Reading a minibinder interface on MraZ

The target is MraZ, a transcriptional regulator from Actinomycetota. The site considered here centers on its N-terminal loop and the strand that follows, with neighboring strands, loops and helices around them. It offers a binder both nonpolar side chains and exposed backbone.

The target sequence is: MLFVGAFERQLDDKGRLALPATFRNRLGEHCYLAKGQDKCVTVVPSATFEEEAEVMAARVRLGDVSRNQLRALASSAILVTLDKQGRVNVDEQLRDYAGLQLGEPVTVAGSFDRLELWSPQRFTLVNDDGTGDLAGDDQ

The starting design, an 84-residue minibinder, is: MSDAERRRKTLRAIRRNIRRAKNEQQREFWRRMLAEYEAHPEITTKAGFQDLFIRVFEGTPMTPRNQYVVLAQINMIYYRYFNQ

Predicted complex (target, then binder):
């Protein structure tokens, strides 16, 4: 399952975000939202999250990972249901973490087995490894 | 943005990614993307371009680190040229 592309969507005044249709079809009815690296929100398909949790649980039994780390994983993600319009609710804690503002744009980016939600400014900064060459290359 | 303008800018971005590749895996990926995109002028939609990327990506062995780099690069192409 491969999520590729980056699209801009509007966060509404209630914190709901309509996911692009191509991503919705692969995501299913339920997904987990969690804090991502570099101050984004991840949107993880239920099967992917459950597989990760099973792997971590097995590692706890082997002593490779502490039970506290497993608890942190289980408590760090919020199960959400996409509504009939393909929207997910991004709660205040996740919005604060990722710098997402009600009524403002959010970048929805594919990240292979999951999606990421970014403030557009952070998305550009994190993904801009060009310099003036990108802006001036057409002169 | 017209389809012709989008294609021109997309080709330029692919060539830039070839020029700026940090290693041969990244460079080979973008060379294959360039060859495939040039060979298929009928690809004008974001879905068609996505299918092309996925095909080349699945056919080009890379380390996970290089895979994330090319993902970031393709997402910037979408963000700049296919989002609006």
């Amino acid at each position: 399952m491969l999520f590729v592309g980056a699209f801009e969507r509007q966060l509404d005044d209630k914190g709901r975000l309509a996911l692009p249709a191509t991503f919705r079809n692969r995501l299913g009815e339920h997904c987990y939202l969690a804090k991502g690296q570099d101050k984004c929100v991840t949107v993880v398909p239920s099967a992917t999250f459950e597989e990760e949790a099973e792997v971590m649980a097995a590692r706890v039994r082997l002593g490779d990972v502490s039970r506290n780390q497993l608890r942190a994983l289980a408590s760090s993600a919020i199960l959400v249901t996409l509504d009939k319009q393909g929207r997910v609710n991004v709660d205040e804690q996740l919005r604060d973490y990722a710098g997402l503002q009600l009524g403002e744009p959010v970048t929805v980016a594919g990240s292979f087995d999951r999606l990421e939600l970014w403030s557009p400014q952070r998305f550009t900064l994190v993904n801009d490894d060009g310099t003036g060459d990108l802006a001036g290359d057409d002169q | 943005m017209s389809d012709a303008e989008r294609r021109r800018k997309t080709l330029r971005a692919i060539r830039r990614n070839i020029r700026r590749a940090k290693n041969e895996q990244q460079r080979e990926f973008w060379r294959r993307m360039l060859a495939e995109y040039e060979a298929h002028p009928e690809i004008t939609t974001k879905a068609g371009f996505q299918d092309l990327f996925i095909r080349v990506f699945e056919g080009t062995p890379m380390t996970p680190r290089n895979q994330y780099v090319v993902l970031a690069q393709i997402n910037m192409i979408y963000y700049r040229y296919f989002n609006q």

All structures and changes in binding described here are computed predictions, not measurements.

In the starting model, binder helix 3 lies against target Leu2, Val4, Phe7 and Phe112. Helix 4 follows the target from Val4 to Phe7 and also reaches its Phe112 and Phe123, while helix 1 touches its C-terminal tail. Every substitution is in the binder. Each mutant is made from, and compared with, the best design so far, called the template.

Does p.Gln50Val leave predicted binding better or worse than the template's?

Result: Worse. Gln50, in binder helix 3, hydrogen bonds to the backbone of target Val4. Valine is shorter and has no polar side-chain group, so losing that bond is a plausible cause. The mutant cannot be placed reliably on the target, which leaves its contacts unknown. The starting design remains the template.

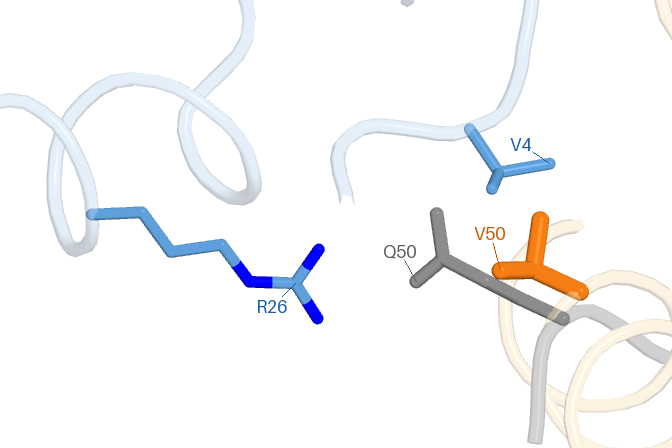
The p.Gln50Val substitution, with the old side chain in gray, the new one in orange, and target Val4 and Arg26 in blue. Here and below, any dashes link polar atoms that lie close in one sampled model; only those that persist from model to model count as bonds in the text.

For modelled binding, is p.Arg80Pro an upgrade or a downgrade?

Result: A large downgrade. Binder Arg80 has no stable contact with the target, but it sits in helix 4, which supplies much of the interface. Proline lacks the backbone NH that a helix needs and probably distorts this one. No dependable bound arrangement emerges, and Arg80 stays.

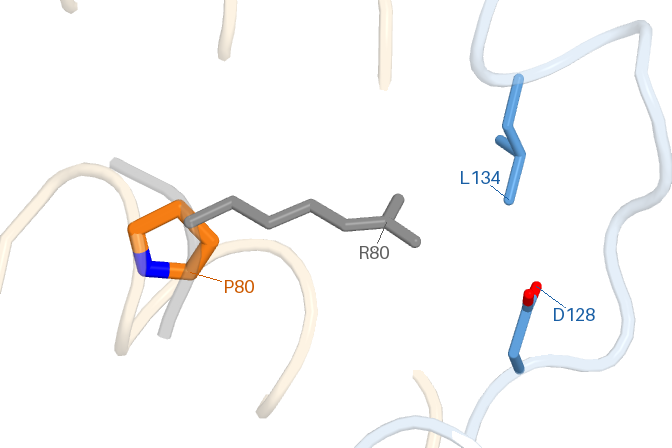
The p.Arg80Pro mutant laid onto the template's pose, with target Asp128 and Leu134.

Briefly, what does p.Phe53Glu do to predicted binding?

Result: It impairs it severely. Phe53, in binder helix 3, rests against target Val4. Glutamate would put a charge at this nonpolar contact, and drawing a carboxylate out of water is costly. That is an inference, since the mutant's position on the target is uncertain. Phe53 is kept.

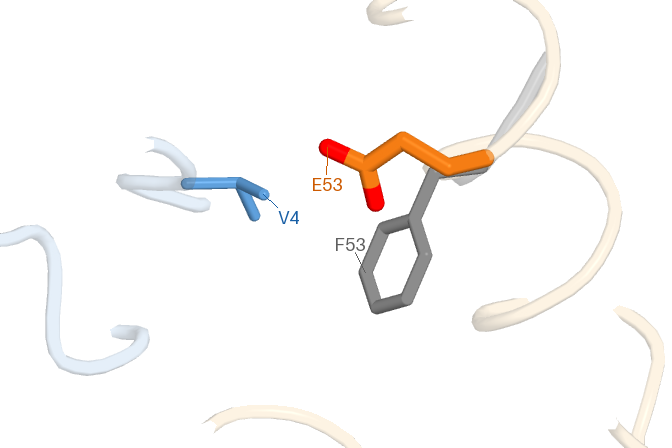
The p.Phe53Glu mutant overlaid on the template's pose, beside target Val4.

Could you tell me whether p.Tyr78Asn improves the computed affinity?

Result: No, computed affinity drops. Tyr78, in binder helix 4, lies over target Gly5 and Phe7. Asparagine offers little nonpolar surface and may hold its amide in the wrong place to compensate, though there is no trustworthy model of the complex in which to check. The template is unchanged.

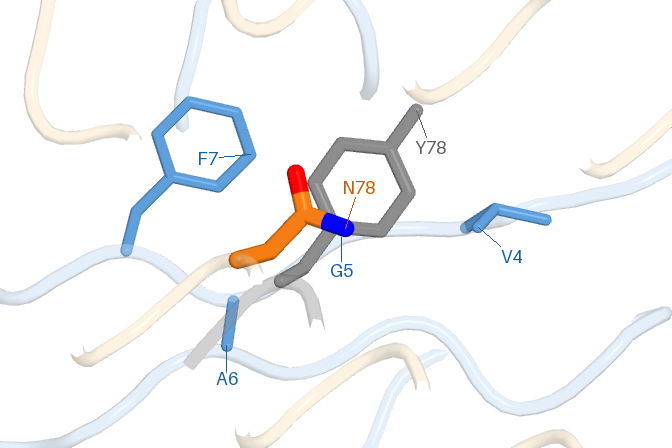
The p.Tyr78Asn substitution beside target Val4, Gly5, Ala6 and Phe7.

Is the binder expected to bind better or worse with p.Met76Arg?

Result: Worse. Met76, in binder helix 4, fits against Phe123 and Asn127 on a target helix. Arginine is also flexible, but it is longer and ends in a broad charged group, which may suit this spot poorly. The mutant has no well-defined placement, and Met76 stays.

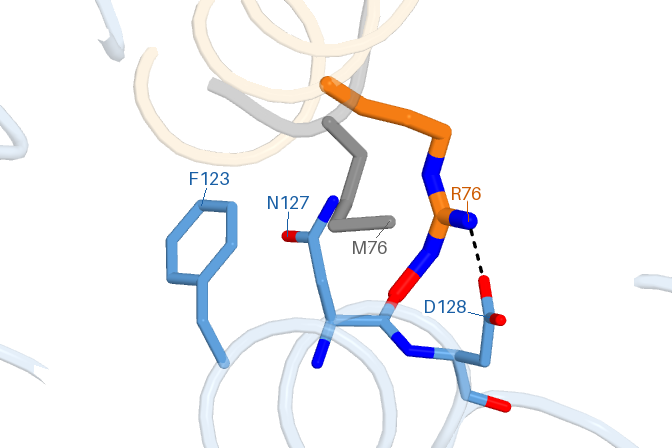
The p.Met76Arg substitution with target Phe123, Asn127 and Asp128.

Is p.Ile74Phe an upgrade or a downgrade for predicted binding?

Result: An upgrade. Both side chains reach from binder helix 4 to target Val4, but the surroundings change. Binder Gln50 and Ile54 now also press against Val4, and binder Phe53 meets target Phe112. Meanwhile, packing is lost between binder Lys46, Ile54 and Asn83 and target Phe7, Leu2 and Glu8, respectively. The larger ring seems to complete a snugger nonpolar cluster around Val4, outweighing those losses. This mutant becomes the template.

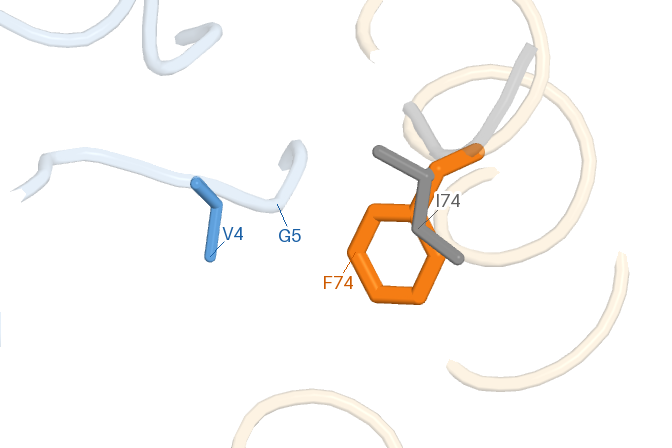
The p.Ile74Phe substitution next to target Val4 and Gly5.

In short, how does p.Tyr68Arg affect modelled binding?

Result: No appreciable effect. Tyr68, in binder helix 4, leans on target Phe112, whereas arginine only grazes it. Binder Ile54 regains its contact with target Leu2. Either the changes offset each other or the tyrosine contributes little, perhaps because other binder residues also cover Phe112. The template keeps Tyr68.

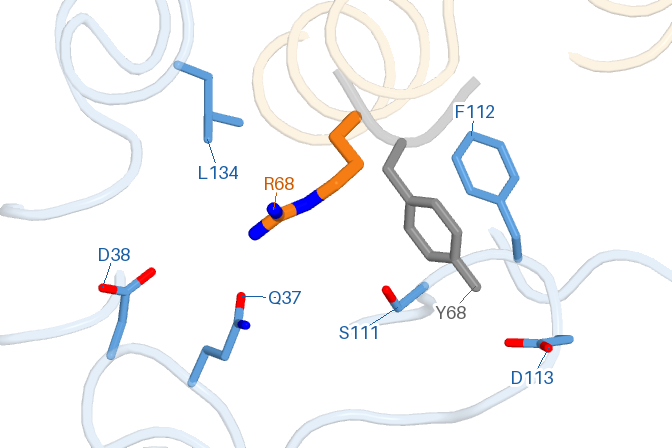
The p.Tyr68Arg substitution among target residues including Ser111, Phe112 and Asp113.

Would you say p.Arg16Tyr improves the predicted affinity?

Result: No, predicted affinity is steady. Arg16, in binder helix 1, touches target Asp133 and forms a salt bridge with target Asp138. Tyrosine instead lies along the target from Gly130 to Asp133, and binder Arg20 gains a salt bridge with target Asp129. This looks like an even trade, and it is not carried forward.

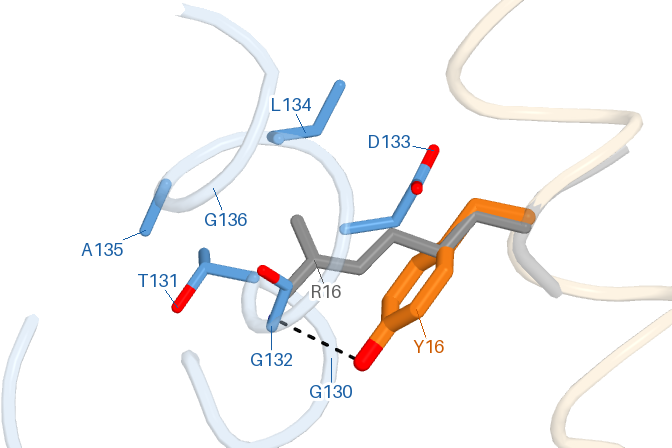
The p.Arg16Tyr substitution along target residues Gly130 to Gly136.

Does p.Arg12Gln make computed binding better or worse?

Result: Neither; it looks about equal. Arg12, in binder helix 1, only brushes target Asp138, and glutamine makes no lasting contact. Opposite charges that meet loosely in water often add little, which may be the case here. Arg12 stays.

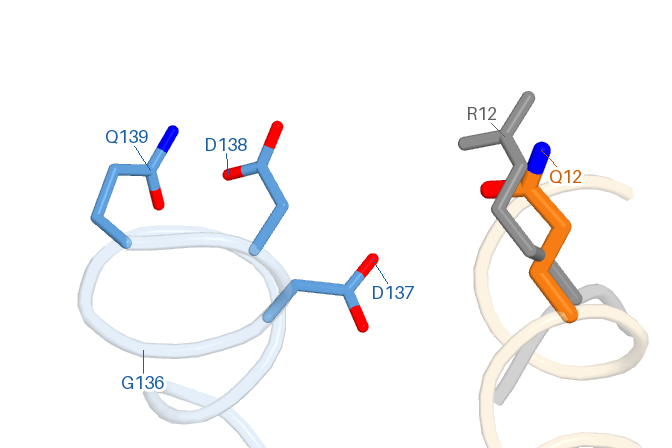
The p.Arg12Gln substitution near target Gly136, Asp137, Asp138 and Gln139.

For predicted binding, does p.Asn83Tyr count as an upgrade or a downgrade?

Result: A downgrade. Asn83, in the loop after binder helix 4, touches target Phe7 and hydrogen bonds to the backbone of target Glu8. Tyrosine keeps both interactions and adds packing against Glu8, while binder Ile54 loses touch with target Val4. That loss may matter, but the local contacts do not explain the drop. Asn83 is retained.

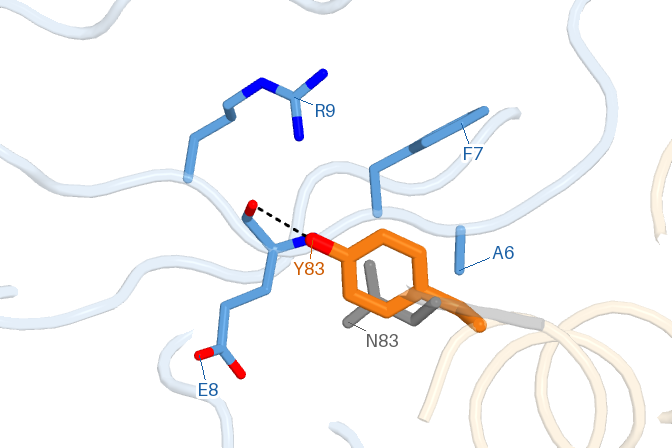
The p.Asn83Tyr substitution beside target Ala6, Phe7, Glu8 and Arg9.

Briefly, what is p.Phe82Trp expected to do to binding?

Result: Improve it. Neither ring at this binder loop position makes a persistent contact with the target. Elsewhere, binder Gln50 gains a hydrogen bond to target Thr22, and binder Phe74 reaches target Gly5. The larger indole may adjust the binder's own packing and so its seating, although the contacts do not show how. The template now carries p.Ile74Phe + p.Phe82Trp.

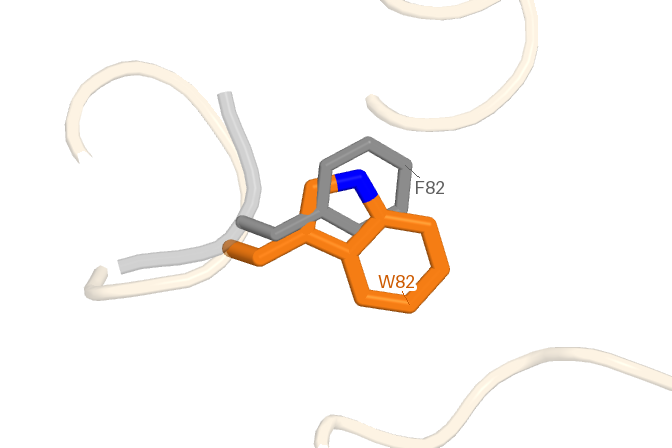
The p.Phe82Trp substitution, with no target residue close enough to be drawn.

Could you tell me whether p.Gln50Val improves modelled affinity on this template?

Result: No, modelled affinity drops. Binder Gln50 now hydrogen bonds to target Thr22 and the Val4 backbone, besides packing against Val4. Valine keeps only the packing. Binder Phe53, Ile54 and Phe74 also lose contact with target Phe112, Val4 and Gly5, respectively, suggesting that the glutamine helps seat its neighbors. Gln50 stays.

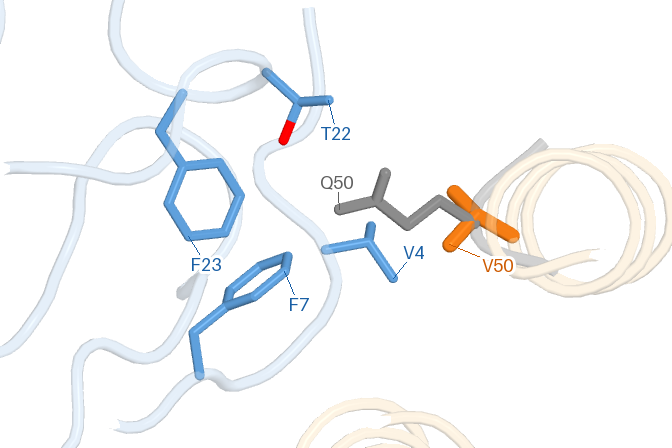
The p.Gln50Val substitution with target Val4, Phe7, Thr22 and Phe23.

Does p.Met76Tyr leave predicted binding better or worse?

Result: Far worse. The template's Met76 nestles against target Phe123 and Asn127, while the mutant gives no convincing bound structure. An aromatic partner for Phe123 sounds attractive, but tyrosine is bulky and rigid. Since arginine also fares poorly, the space probably favors a slim, flexible, nonpolar side chain. Met76 is kept.

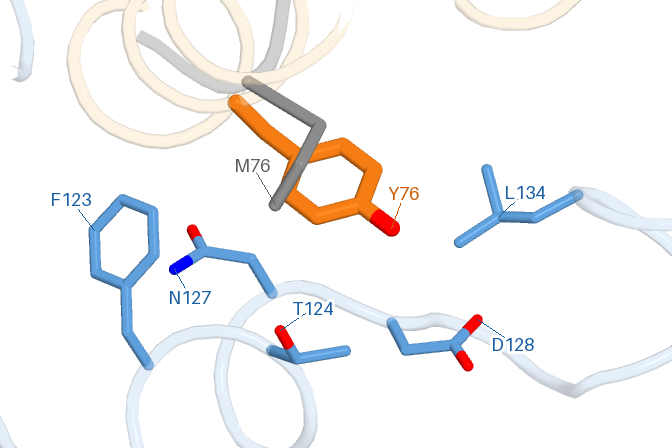
The p.Met76Tyr substitution among target residues including Phe123, Thr124 and Asn127.

For computed binding, is p.Tyr78Thr an upgrade or a downgrade?

Result: A large upgrade. Threonine preserves the packing against target Gly5 and Phe7, and where tyrosine simply rests against target Ala6, it hydrogen bonds to that residue's backbone. Binder Lys46 and Gln50 also close in on Phe7. There are apparent costs: Lys46 approaches the like-charged target Arg9, and binder Phe53 and Tyr79 lose packing with target Phe112 and Glu8, respectively.

Threonine's hydroxyl and methyl group plausibly let it bond and pack at close range. Asparagine, tried on an earlier template, has a different shape and no methyl, so being small and polar does not seem sufficient. The template becomes p.Ile74Phe + p.Tyr78Thr + p.Phe82Trp.

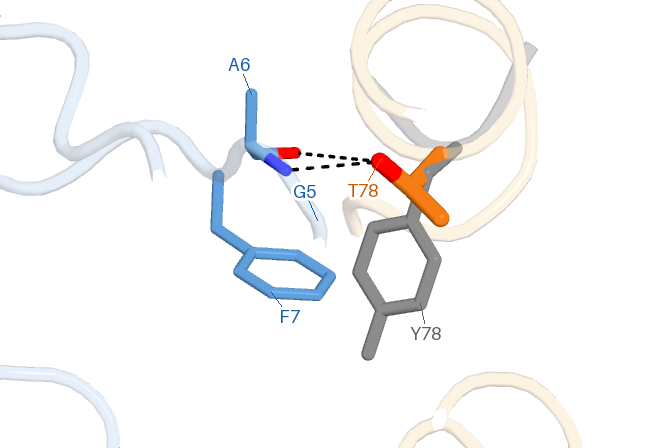
The p.Tyr78Thr substitution beside target Gly5, Ala6 and Phe7.

In brief, how does p.Arg12His affect predicted binding?

Result: No real effect. In this template, binder Arg12 skims Gln139, the target's last residue, and histidine has no consistent partner on the target. There seems to be little to lose at this fringe, and the template is unchanged.

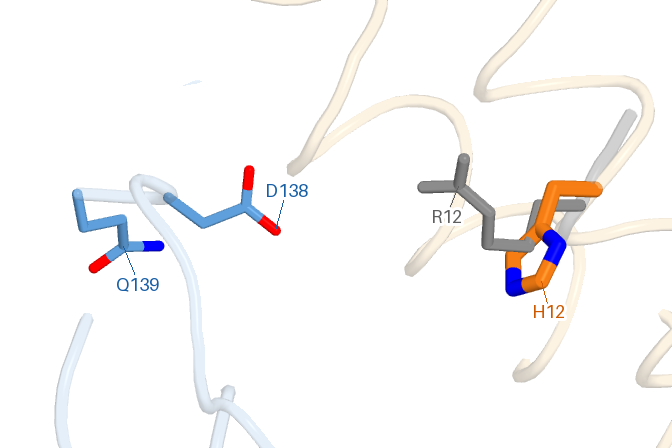
The p.Arg12His substitution near target Asp138 and Gln139.

Can you say whether p.Tyr81Glu improves the expected affinity?

Result: No, expected affinity holds steady. Tyr81, in binder helix 4, makes only glancing contact with target Asp138 and Gln139. Glutamate forms no stable contact, and binder Tyr79 loses its packing against target Phe7. Unlike at binder position 53, the charge can probably stay in water. Tyr81 remains.

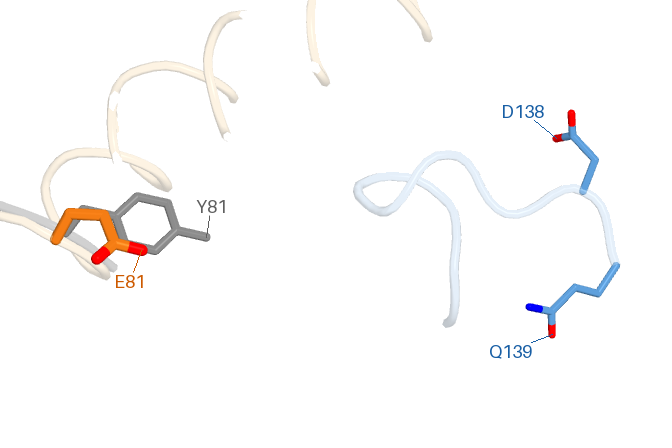
The p.Tyr81Glu substitution with target Asp138 and Gln139.

Is modelled binding better or worse with p.Tyr79Leu?

Result: Neither; it looks about equal. Tyr79, in binder helix 4, sits among target Ala6, Phe7, Thr107 and Phe123, and its backbone hydrogen bonds to that of Ala6. Leucine retains all of this but gives up tyrosine's hydrogen bonds to target Glu8 and Thr107. Those may add little net benefit, since water can satisfy the same groups. The template keeps Tyr79.

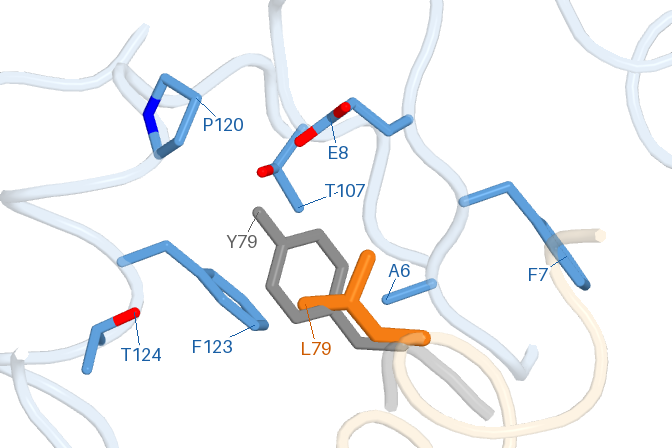
The p.Tyr79Leu substitution among target residues including Ala6, Phe7, Glu8, Thr107 and Phe123.

Is p.Arg12Lys an upgrade or a downgrade for predicted binding?

Result: Neither; a sideways move. Lysine preserves the positive charge on binder helix 1 but loses arginine's faint contact with target Gln139. As with glutamine and histidine, the position appears too peripheral to matter much. Arg12 stays.

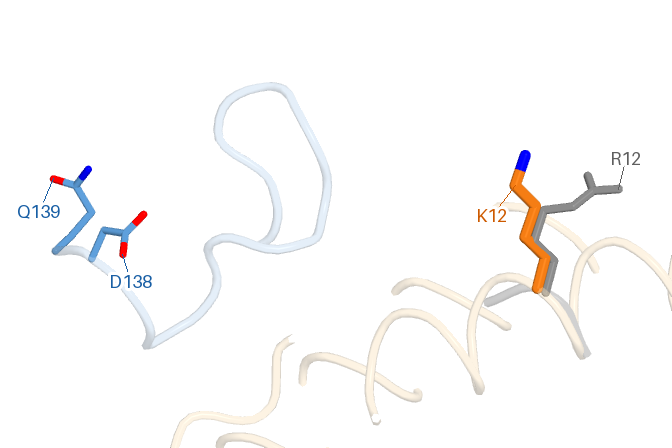
The p.Arg12Lys substitution near target Asp138 and Gln139.

Briefly, what does p.Gln50Val do to computed binding with binder Thr78 in place?

Result: It impairs it. Binder Gln50 here lies against target Val4, Phe7 and Thr22, hydrogen bonding to Thr22 and the Val4 backbone. Valine retains only the Val4 packing. Binder Asp51 loses its salt bridge with target Arg26, and binder Ile54 parts from target Leu2. Binder Lys46 moves away from target Arg9 and bonds to the backbone of target Ala6, but apparently that does not make up for glutamine's reach and polar tip. Gln50 is kept.

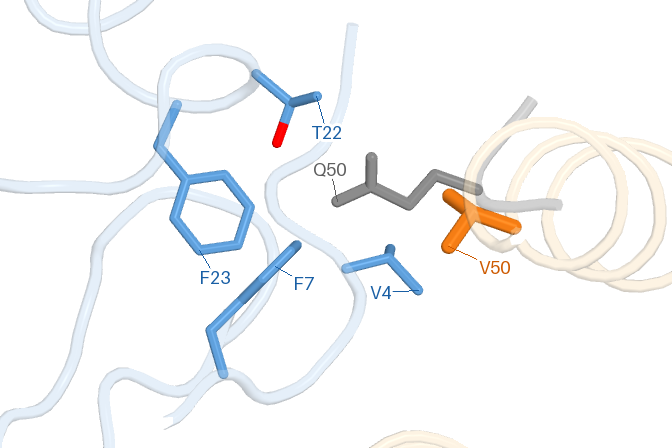
The p.Gln50Val substitution beside target Val4, Phe7, Thr22 and Phe23.

The best design overall is p.Ile74Phe + p.Tyr78Thr + p.Phe82Trp. It is predicted to bind far better than the starting design, and its interface is modelled with confidence.

Its sequence is: MSDAERRRKTLRAIRRNIRRAKNEQQREFWRRMLAEYEAHPEITTKAGFQDLFIRVFEGTPMTPRNQYVVLAQFNMITYRYWNQ

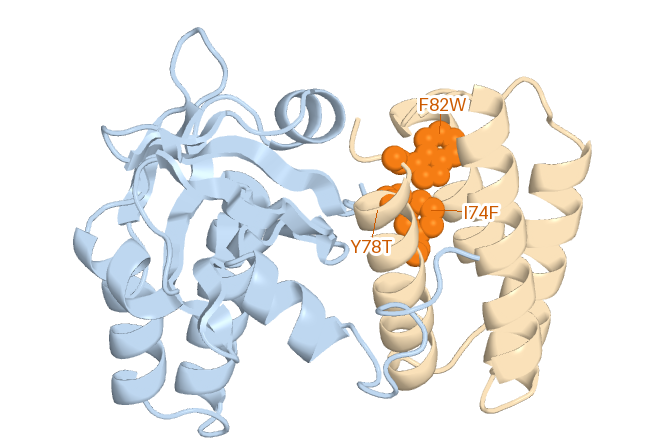
The whole final complex, with the target in pale blue, the binder in pale orange, and the side chains that differ from the start as orange spheres.

The predictions favor a binder that covers MraZ's nonpolar patch while hydrogen bonding to the backbone beside it. Binder Phe53, Ile54, Phe57, Leu71 and Phe74 together cover target Leu2, Val4 and Phe112, with phenylalanine preferred to isoleucine at position 74. Binder Gln50, Asn75, Thr78 and Asn83 bond to the target backbone at Val4, Gly5, Ala6 and Glu8, respectively. Glutamine beats valine at position 50 on every template tried, and threonine is strongly preferred at 78. The roles of Ile54, Phe57, Leu71 and Asn75 rest on modelled contacts alone.

Elsewhere on the binder, the predictions favor slender methionine at 76, either tyrosine or leucine for packing at 79, and tryptophan at 82, apparently through an indirect effect. Positions 12, 16, 68 and 81 tolerate the substitutions tried without gaining from them. The changes to avoid are a negative charge at 53, a bulky or charged side chain at 76, asparagine at 78, tyrosine at 83, and proline within helix 4, even at a position such as 80 that has no regular partner on the target.